User: The target is a bacterial response regulatory domain-containing protein.

Target sequence: MFKILIVDPNDPFRRSLKKVLVNRFPFVDIREASDGSQGSAMVPDFSPNLIFLEMHLPSESGLDLARHIKIDHPDIIIVILTSYDLPEYQAAAKQSGVEHLVPKDDWTGEDMIALVQTILTDLNVKDQSLQDQHQPQGHSL

Starting minibinder sequence: NKKRKKKILKRLKRKARKLLKKIKEFLKKGYKLDDDEENDFDFEFYAIESNYEKYVKGDEEMDRLLFEIKEEFELLLRRR

The two are predicted to dock like this:
């Protein structure tokens, strides 16, 4: 089962992202955290494949959290959500092993869906057993 | 820092005006949203609002834009 963790202190935005993804990918397990401490504590037990992570969390940087997560879990894909489109943030994200750094208001719900679809497709190419284990249940639109 | 806030605000205003225009066009056409479209509008709005709240807040024109978007979107949703 594909697992997504969303770490963002803004409750309405966090819920809206979850709704967009669940509506298109009803088979995805999506959990939420409102701060970095809660999100970090969930990683070992939930084992997410993908984390959406706010750049500026209460009491810590999302880039610092991503770096720490990547040390122990290099296979987790991390997408940083921010308000800034600065070259130094792109460089810092690359150093932290973050796959994507995206200004939160620059991407639509369709863009987020396309990103998740691309990630799902890439994992399916690397591991055909995931596709073979899941019987089609119905058409998802 | 003040320069960055102005740059962010300019971007957010542009996106907010675009969203408001799209909602008004849907209202004018009598268009009925499906669930995916509703979720997309919600996402776009709250992405704008989240960045505004976090990094700028306090701009009178932006406050009016966000309020108007919410009002017009509620009208659009009532057609469902």
């Amino acid at each position: 089962m594909f697992k997504i963790l969303i770490v963002d202190p803004n409750d309405p935005f966090r819920r809206s992202l979850k709704k967009v993804l669940v509506n298109r990918f009803p088979f995805v397990d999506i959990r939420e955290a409102s701060d970095g401490s809660q999100g970090s504590a969930m990683v070992p037990d939930f084992s997410p494949n993908l984390i959406f992570l706010e750049m500026h969390l209460p009491s810590e940087s999302g880039l610092d959290l991503a770096r720490h997560i990547k040390i122990d879990h290099p296979d987790i894909i991390i997408v940083i959500l921010t308000s800034y489109d600065l070259p130094e943030y792109q460089a810092a994200a690359k150093q932290s092993g973050v796959e994507h750094l995206v200004p939160k208001d620059d991407w639509t719900g369709e863009d987020m869906i396309a990103l998740v679809q691309t990630i799902l497709t890439d994992l399916n190419v690397k591991d055909q057993s995931l596709q073979d284990q899941h019987q089609p249940q119905g058409h998802s639109l | 820092n003040k320069k960055r806030k102005k740059k962010i605000l300019k971007r957010l205003k542009r996106k907010a005006r675009k969203l408001l225009k799209k909602i008004k066009e849907f209202l004018k056409k009598g268009y009925k949203l499906d669930d995916d479209e509703e979720n997309d509008f919600d996402f776009e709005f709250y992405a704008i609002e989240s960045n505004y709240e976090k990094y700028v807040k306090g701009d009178e024109e932006m406050d009016r834009l966000l309020f108007e978007i919410k009002e017009e979107f509620e009208l659009l949703l009532r057609r469902r």

All structures and binding outcomes here are computed, and none of these binders has been made or tested.

What happens with asparagine in place of Asp42 and lysine in place of Phe43, on the binder's second helix?

Expert: It is a large predicted loss, with no reliable bound pose. Asp42 only grazes the target's Ser16, but Phe43 nestles among the target's Phe13, Ser16, Leu17, Val20, Thr108, Gly109 and Met112. Putting a charge into that largely hydrophobic patch is the likelier problem. The starting design remains the running best.

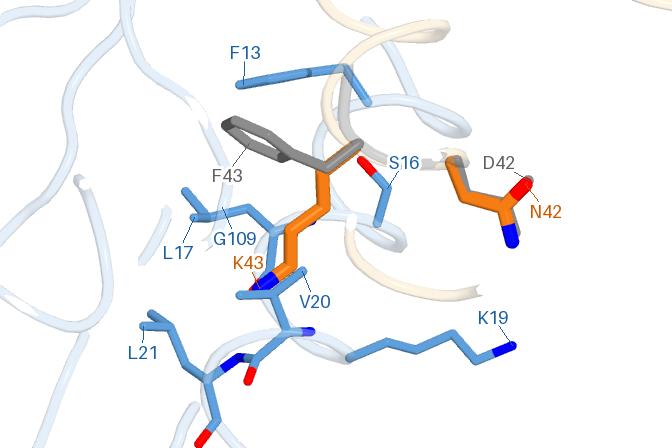
Lysine in place of Phe43 and asparagine in place of Asp42, overlaid on the earlier pose near the target's Phe13, Leu17 and Val20, with old side chains gray, new ones orange and target residues blue. In every panel, a dashed line is a polar contact in that particular model; a bond that most other predictions lack is treated as absent in the text.

User: And asparagine in place of both Ala47 and Ser50, further along that helix?

Expert: The candidate is far less likely to bind, by the model, which cannot place it with confidence. Both original residues fit against the target's Phe13, and Ser50 hydrogen-bonds to its Lys104. Larger side chains may lack room there. Neither mutation stays.

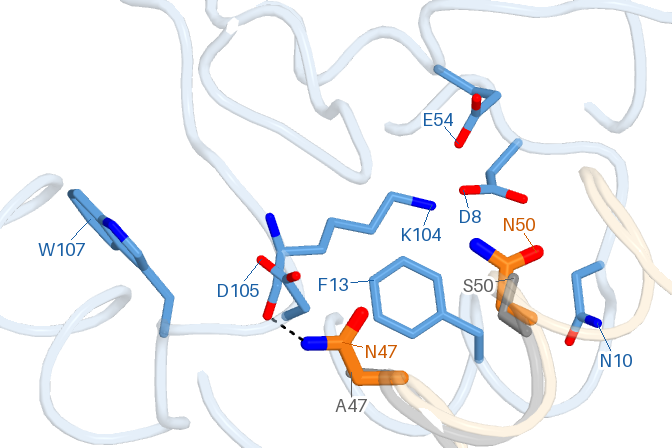
Asparagine in place of Ala47 and Ser50, near the target's Asn10, Phe13 and Lys104.

User: On the binder's first helix, what about lysine in place of Arg11 and phenylalanine in place of Leu12?

Expert: That gives a predicted loss, so both are dropped. Lysine forms salt bridges with the target's Asp105 and Asp106 but lacks arginine's hydrogen bond to the target's Ser83 backbone. Phenylalanine only brushes Asp105, where leucine packs against it. Either could contribute.

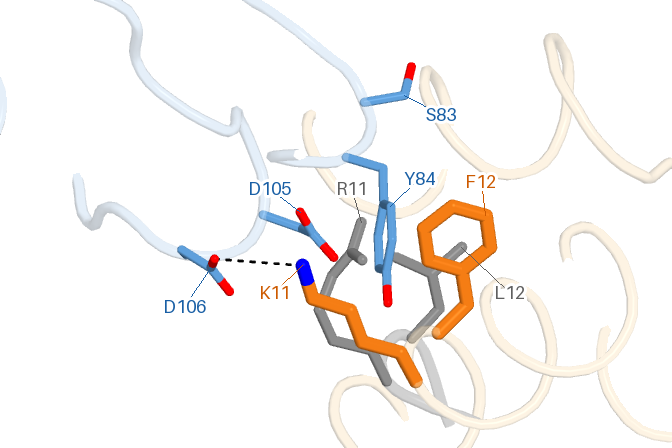
Lysine in place of Arg11 and phenylalanine in place of Leu12, by the target's Ser83, Asp105 and Asp106.

User: How do serine in place of Asp36 and glutamine in place of Glu44 fare, both on the second helix?

Expert: They bring a predicted gain and become part of the running best. Serine gives up a hydrogen bond to the target's Asn23, while glutamine settles against the target's Thr108, where glutamate has no steady contact. Shedding negative charge near an acidic stretch of the target may help.

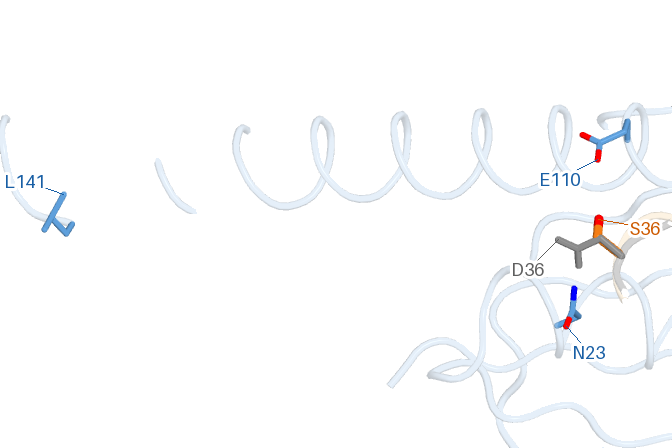
Serine in place of Asp36, near the target's Asn23 and Glu110.

User: What about phenylalanine in place of Leu12 with glutamate in place of Ser36?

Expert: The prediction hardly moves, and neither is kept. Glutamate forms a salt bridge with the target's Arg24 but also approaches its like-charged Glu110. Phenylalanine again makes only light contact. Its tolerance here suggests, without proving, that replacing the binder's Arg11 drove the earlier loss.

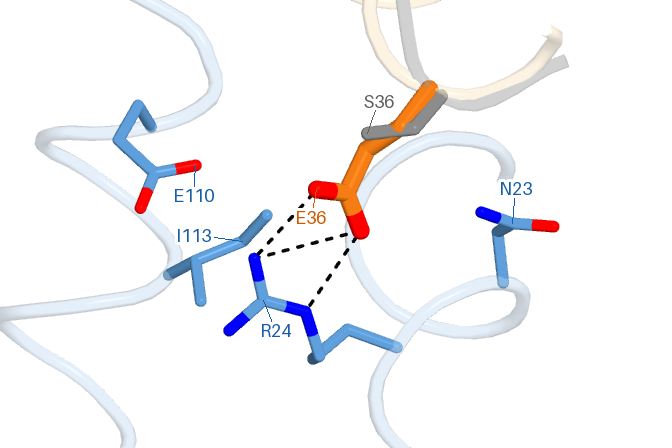
Glutamate in place of Ser36, near the target's Arg24 and Glu110.

User: And serine in place of Asp40 with glutamine in place of Lys54, on the second helix?

Expert: A large predicted loss rules out this pair. Asp40 hydrogen-bonds to the backbone of the target's Gly109 and Glu110, as aspartates often do at the start of a helix; serine retains only a bond to Glu110. Glutamine loses lysine's packing on the target's Glu54 and its bond to the target's His56 backbone.

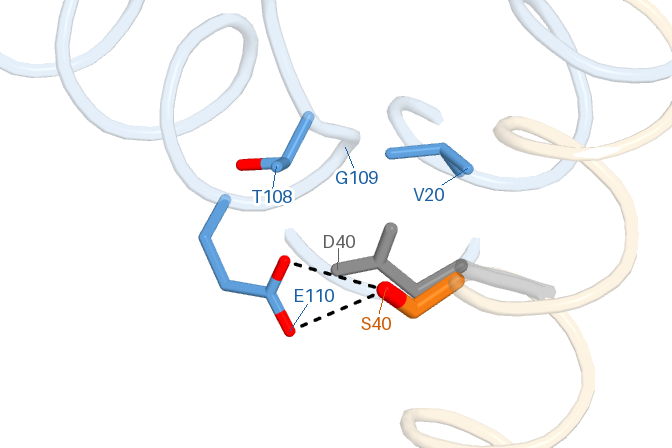
Serine in place of Asp40, beside the target's Thr108, Gly109 and Glu110.

User: What does the second helix make of glycine in place of Ala47 and serine in place of Asn51?

Expert: Predicted binding is about the same, and the running best stands. Glycine loosens alanine's packing on the target's Phe13 and Lys104. Serine preserves asparagine's hydrogen bond to the target's Asp105 and adds one to its Ser83, which may compensate.

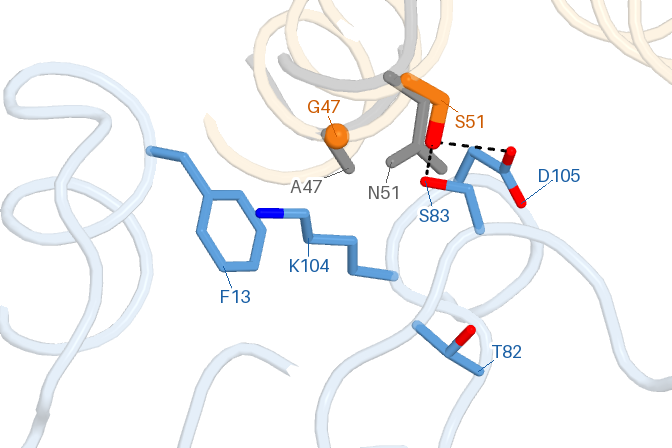
Glycine in place of Ala47 and serine in place of Asn51, near the target's Phe13, Ser83 and Asp105.

User: How about arginine in place of Lys7, on the first helix, with histidine in place of Asn51?

Expert: By the model, this candidate is much less likely to bind, and it is discarded. Neither side chain at binder position 7 steadily touches the target. Histidine still hydrogen-bonds to the target's Asp105, but the binder's Lys15, Asp40 and Lys54 lose packing, so the bulkier ring may disturb the overall fit.

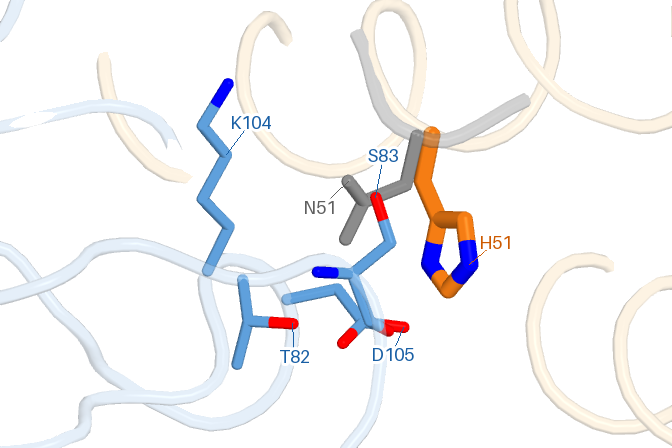
Histidine in place of Asn51, among the target's Ser83, Lys104 and Asp105.

User: And tyrosine in place of Ser36 with serine in place of Asn51?

Expert: There is no real predicted change, so neither carries forward. Tyrosine merely skims the target's Asn23, much as Ser36 does. The new serine again hydrogen-bonds to the target's Ser83 and Asp105, suggesting that a small polar group suffices there.

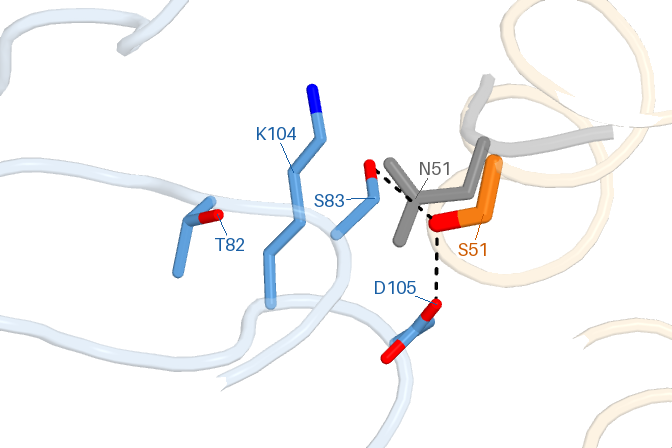
Serine in place of Asn51, beside the target's Ser83 and Asp105.

User: What follows from serine in place of Phe43 and threonine in place of Asn51?

Expert: The predicted loss is large, no convincing complex emerges, and both are dropped. Serine cannot cover the target's Phe13, Leu17 and Val20 as the aromatic ring does. Threonine may contribute, but both candidates that replace Phe43 lose their pose, which points to that ring as an anchor.

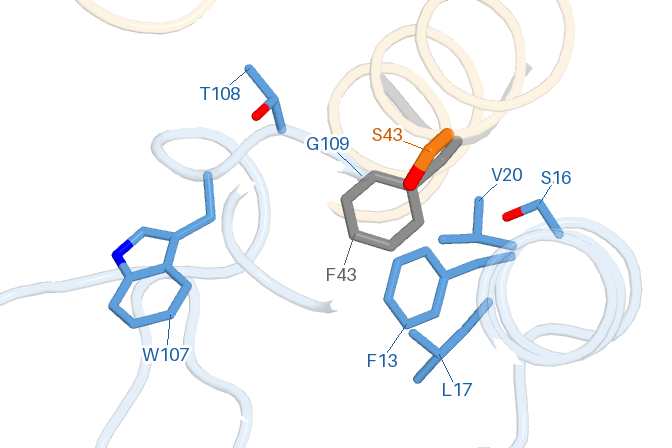
Serine in place of Phe43, overlaid on the earlier pose near the target's Phe13, Leu17 and Val20.

User: What about leucine in place of Ile8 on the first helix and glutamate in place of Asp42 on the second?

Expert: This candidate is more likely to bind, by the model, and becomes the running best. Leucine keeps isoleucine's contact with the target's Tyr84 and extends it to Ser83. Glutamate, longer than aspartate, reaches the target's Lys19 for a salt bridge. Both plausibly help.

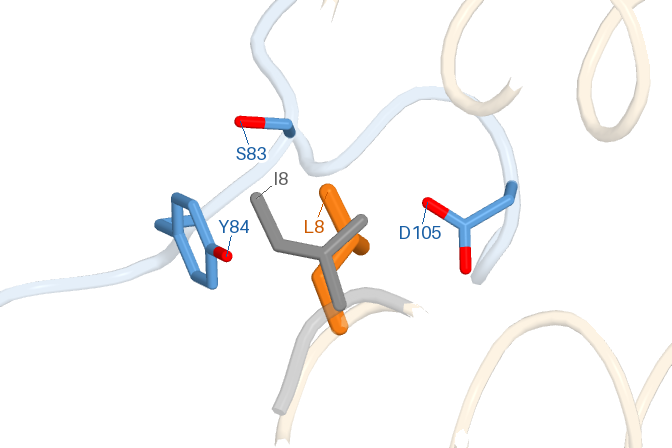
Leucine in place of Ile8, near the target's Ser83 and Tyr84.

User: And glutamate in place of Ser36 with leucine in place of Tyr55, on the second helix?

Expert: The prediction stays level, and neither is adopted. Glutamate pairs with the target's Arg24 and rests on its Ile113. Leucine trades tyrosine's packing on the target's His56 and Ser83 for Tyr84, while the first helix loses some contacts. These effects may cancel.

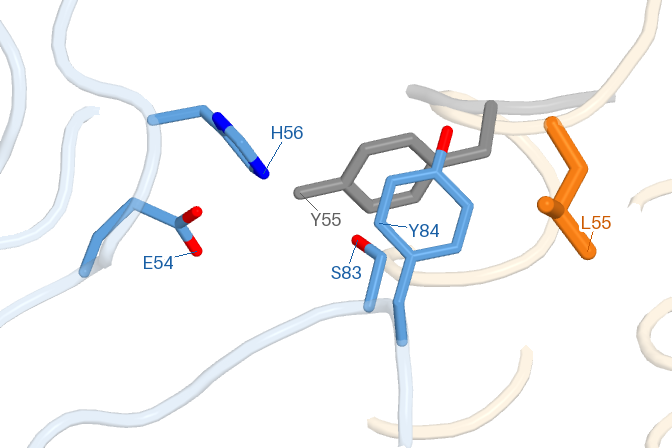
Leucine in place of Tyr55, near the target's His56, Ser83 and Tyr84.

User: How do asparagine in place of Tyr46 and proline in place of Lys54 do on that helix?

Expert: They make little predicted difference and are left behind. Asparagine keeps tyrosine's packing on the target's Pro12 and Phe13, adding hydrogen bonds to the Pro12 backbone and Ser16. Proline makes no steady contact, so Lys54 looks dispensable here, casting more suspicion on replacing the binder's Asp40 earlier.

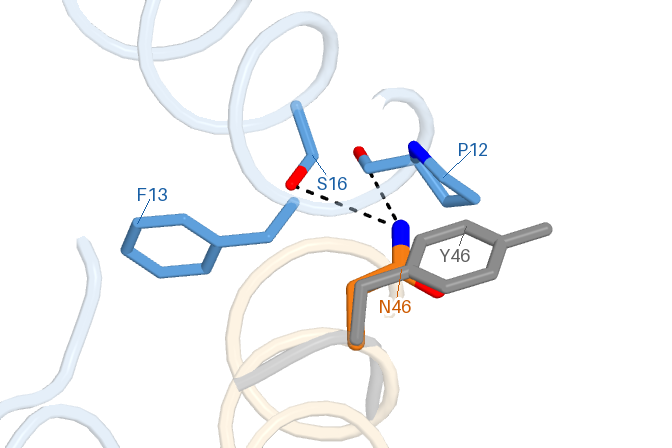
Asparagine in place of Tyr46, by the target's Pro12, Phe13 and Ser16.

User: What about asparagine in place of Lys15, on the first helix, with glutamate in place of Ser36?

Expert: The result is a predicted gain and a new running best. Asparagine exchanges lysine's salt bridge to the target's Asp106 for hydrogen bonds to Asp106 and to Asp105, including its backbone. Glutamate again engages the target's Arg24 and Ile113. Its earlier pairings were neutral, which hints at asparagine's importance without isolating it.

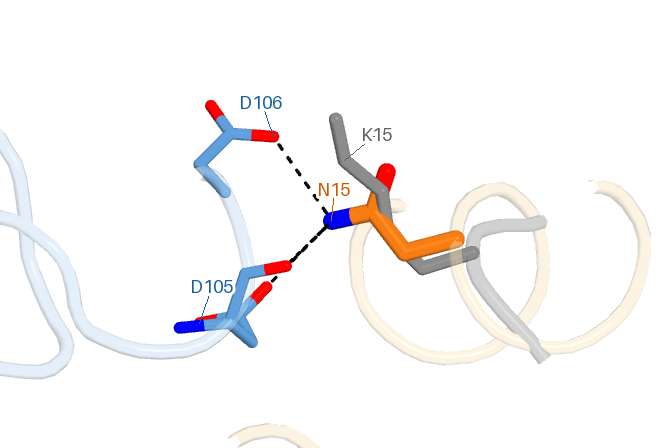
Asparagine in place of Lys15, beside the target's Asp105 and Asp106.

User: And serine in place of Asn39 with methionine in place of Ile48, on the second helix?

Expert: Binding is predicted to be much the same, so the running best holds. Serine keeps asparagine's packing on the target's Lys19 and Val20 and adds a hydrogen bond to its Asn23. Methionine, however, has only slight contact with the target's Asp105, against which isoleucine packs.

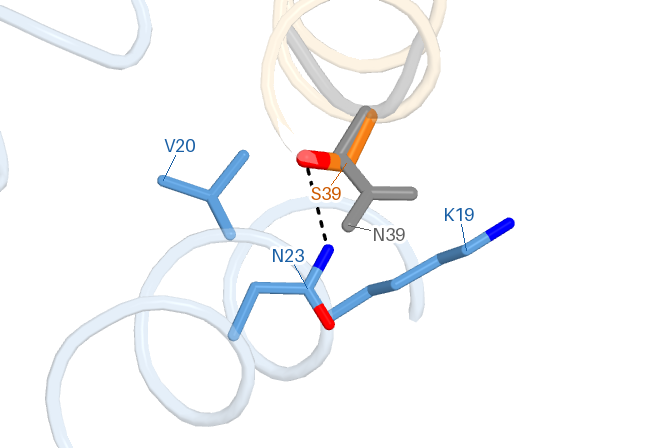
Serine in place of Asn39, near the target's Lys19, Val20 and Asn23.

User: What happens with histidine in place of Leu8 and leucine in place of Gln44?

Expert: This is a large predicted loss, and neither survives. Histidine still lies against the target's Ser83 and Tyr84, though it is more polar. Leucine abandons glutamine's contact with the target's Thr108, and the binder's Asp40 loses packing nearby. Either disturbance could be responsible.

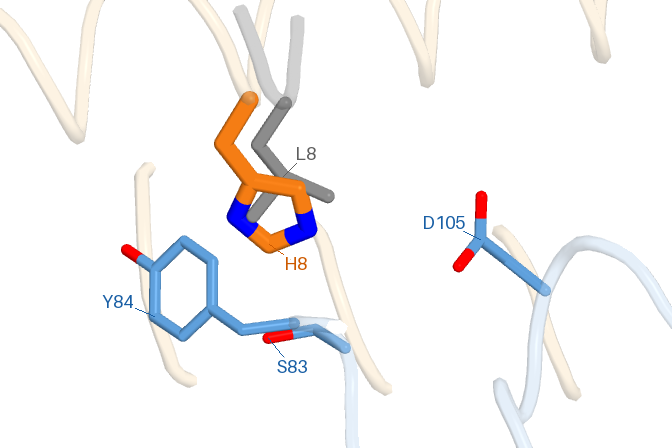
Histidine in place of Leu8, near the target's Ser83 and Tyr84.

User: How about phenylalanine in place of Tyr46 and histidine in place of Ile48?

Expert: The model makes this candidate less likely to bind, so it is set aside. Phenylalanine still packs on the target's Pro12 and Phe13, and histidine on its Asp105. The contacts do not explain the loss.

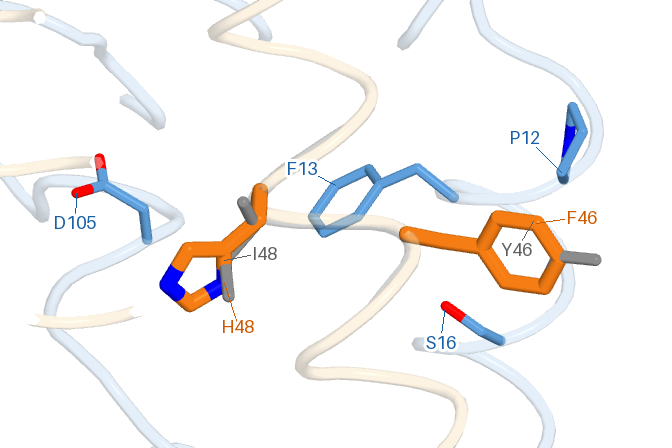
Phenylalanine in place of Tyr46 and histidine in place of Ile48, near the target's Pro12, Phe13 and Asp105.

User: And phenylalanine in place of Leu8 with glutamine in place of Glu36?

Expert: The predicted outcome is essentially unchanged, and neither is retained. Phenylalanine covers the target's Ser83 and Tyr84 as leucine does. Glutamine forfeits the salt bridge to the target's Arg24, suggesting that this bridge is optional.

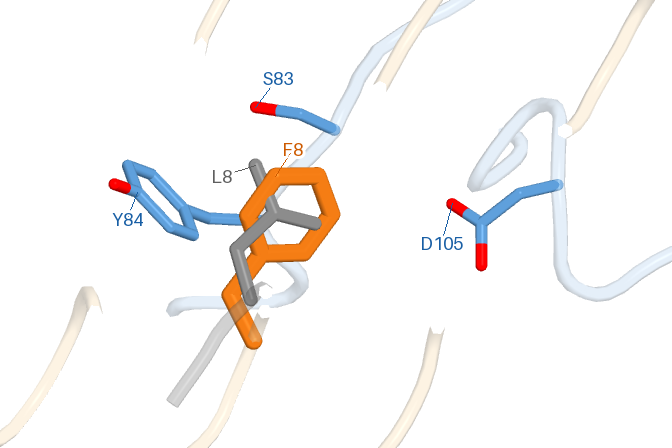
Phenylalanine in place of Leu8, beside the target's Ser83 and Tyr84.

User: Which design is best overall?

Expert: It is the one with leucine in place of Ile8, asparagine in place of Lys15, glutamate in place of both Asp36 and Asp42, and glutamine in place of Glu44. By the model, it is far more likely to bind than the starting design, and its interface is confidently predicted.

Its sequence: NKKRKKKLLKRLKRNARKLLKKIKEFLKKGYKLDDEEENDFEFQFYAIESNYEKYVKGDEEMDRLLFEIKEEFELLLRRR

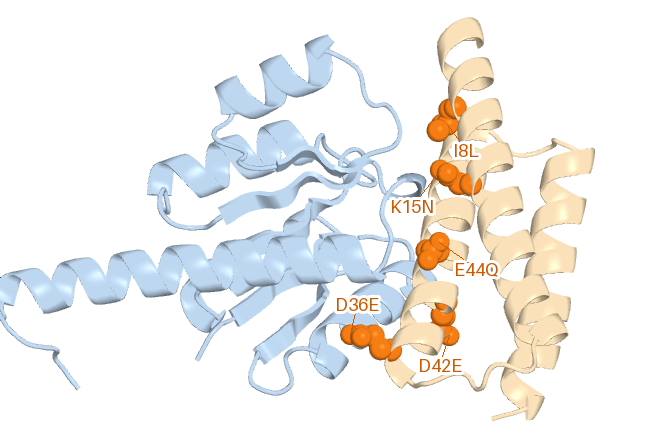
The whole final complex, with the target pale blue, the binder pale orange and side chains that differ from the start as orange spheres.

User: What does this target want from a binder?

Expert: Since the mutations come in pairs, individual roles are inferred. The predictions favor phenylalanine at binder position 43, filling the target's patch around Phe13, Leu17, Val20 and Met112. Nearby, they favor Asp40 against the target's Gly109 and Glu110 backbone, Gln44 against its Thr108, and small residues at binder positions 47 and 50.

Around the target's Asp105 and Asp106, they favor hydrogen-bond donors: the binder's Arg11, Asn15, and asparagine or serine at 51. A hydrophobic residue at binder position 8 suits the target's Tyr84. The binder's Glu42 and Glu36 complement the target's Lys19 and Arg24, though position 36 accepts varied side chains.

The predictions argue against a charged or small polar residue at binder position 43, larger residues at 47 and 50 together, and a bulky ring at 51. They also warn against trading away Asp40 or Gln44, and against assuming that an added salt bridge alone will improve binding.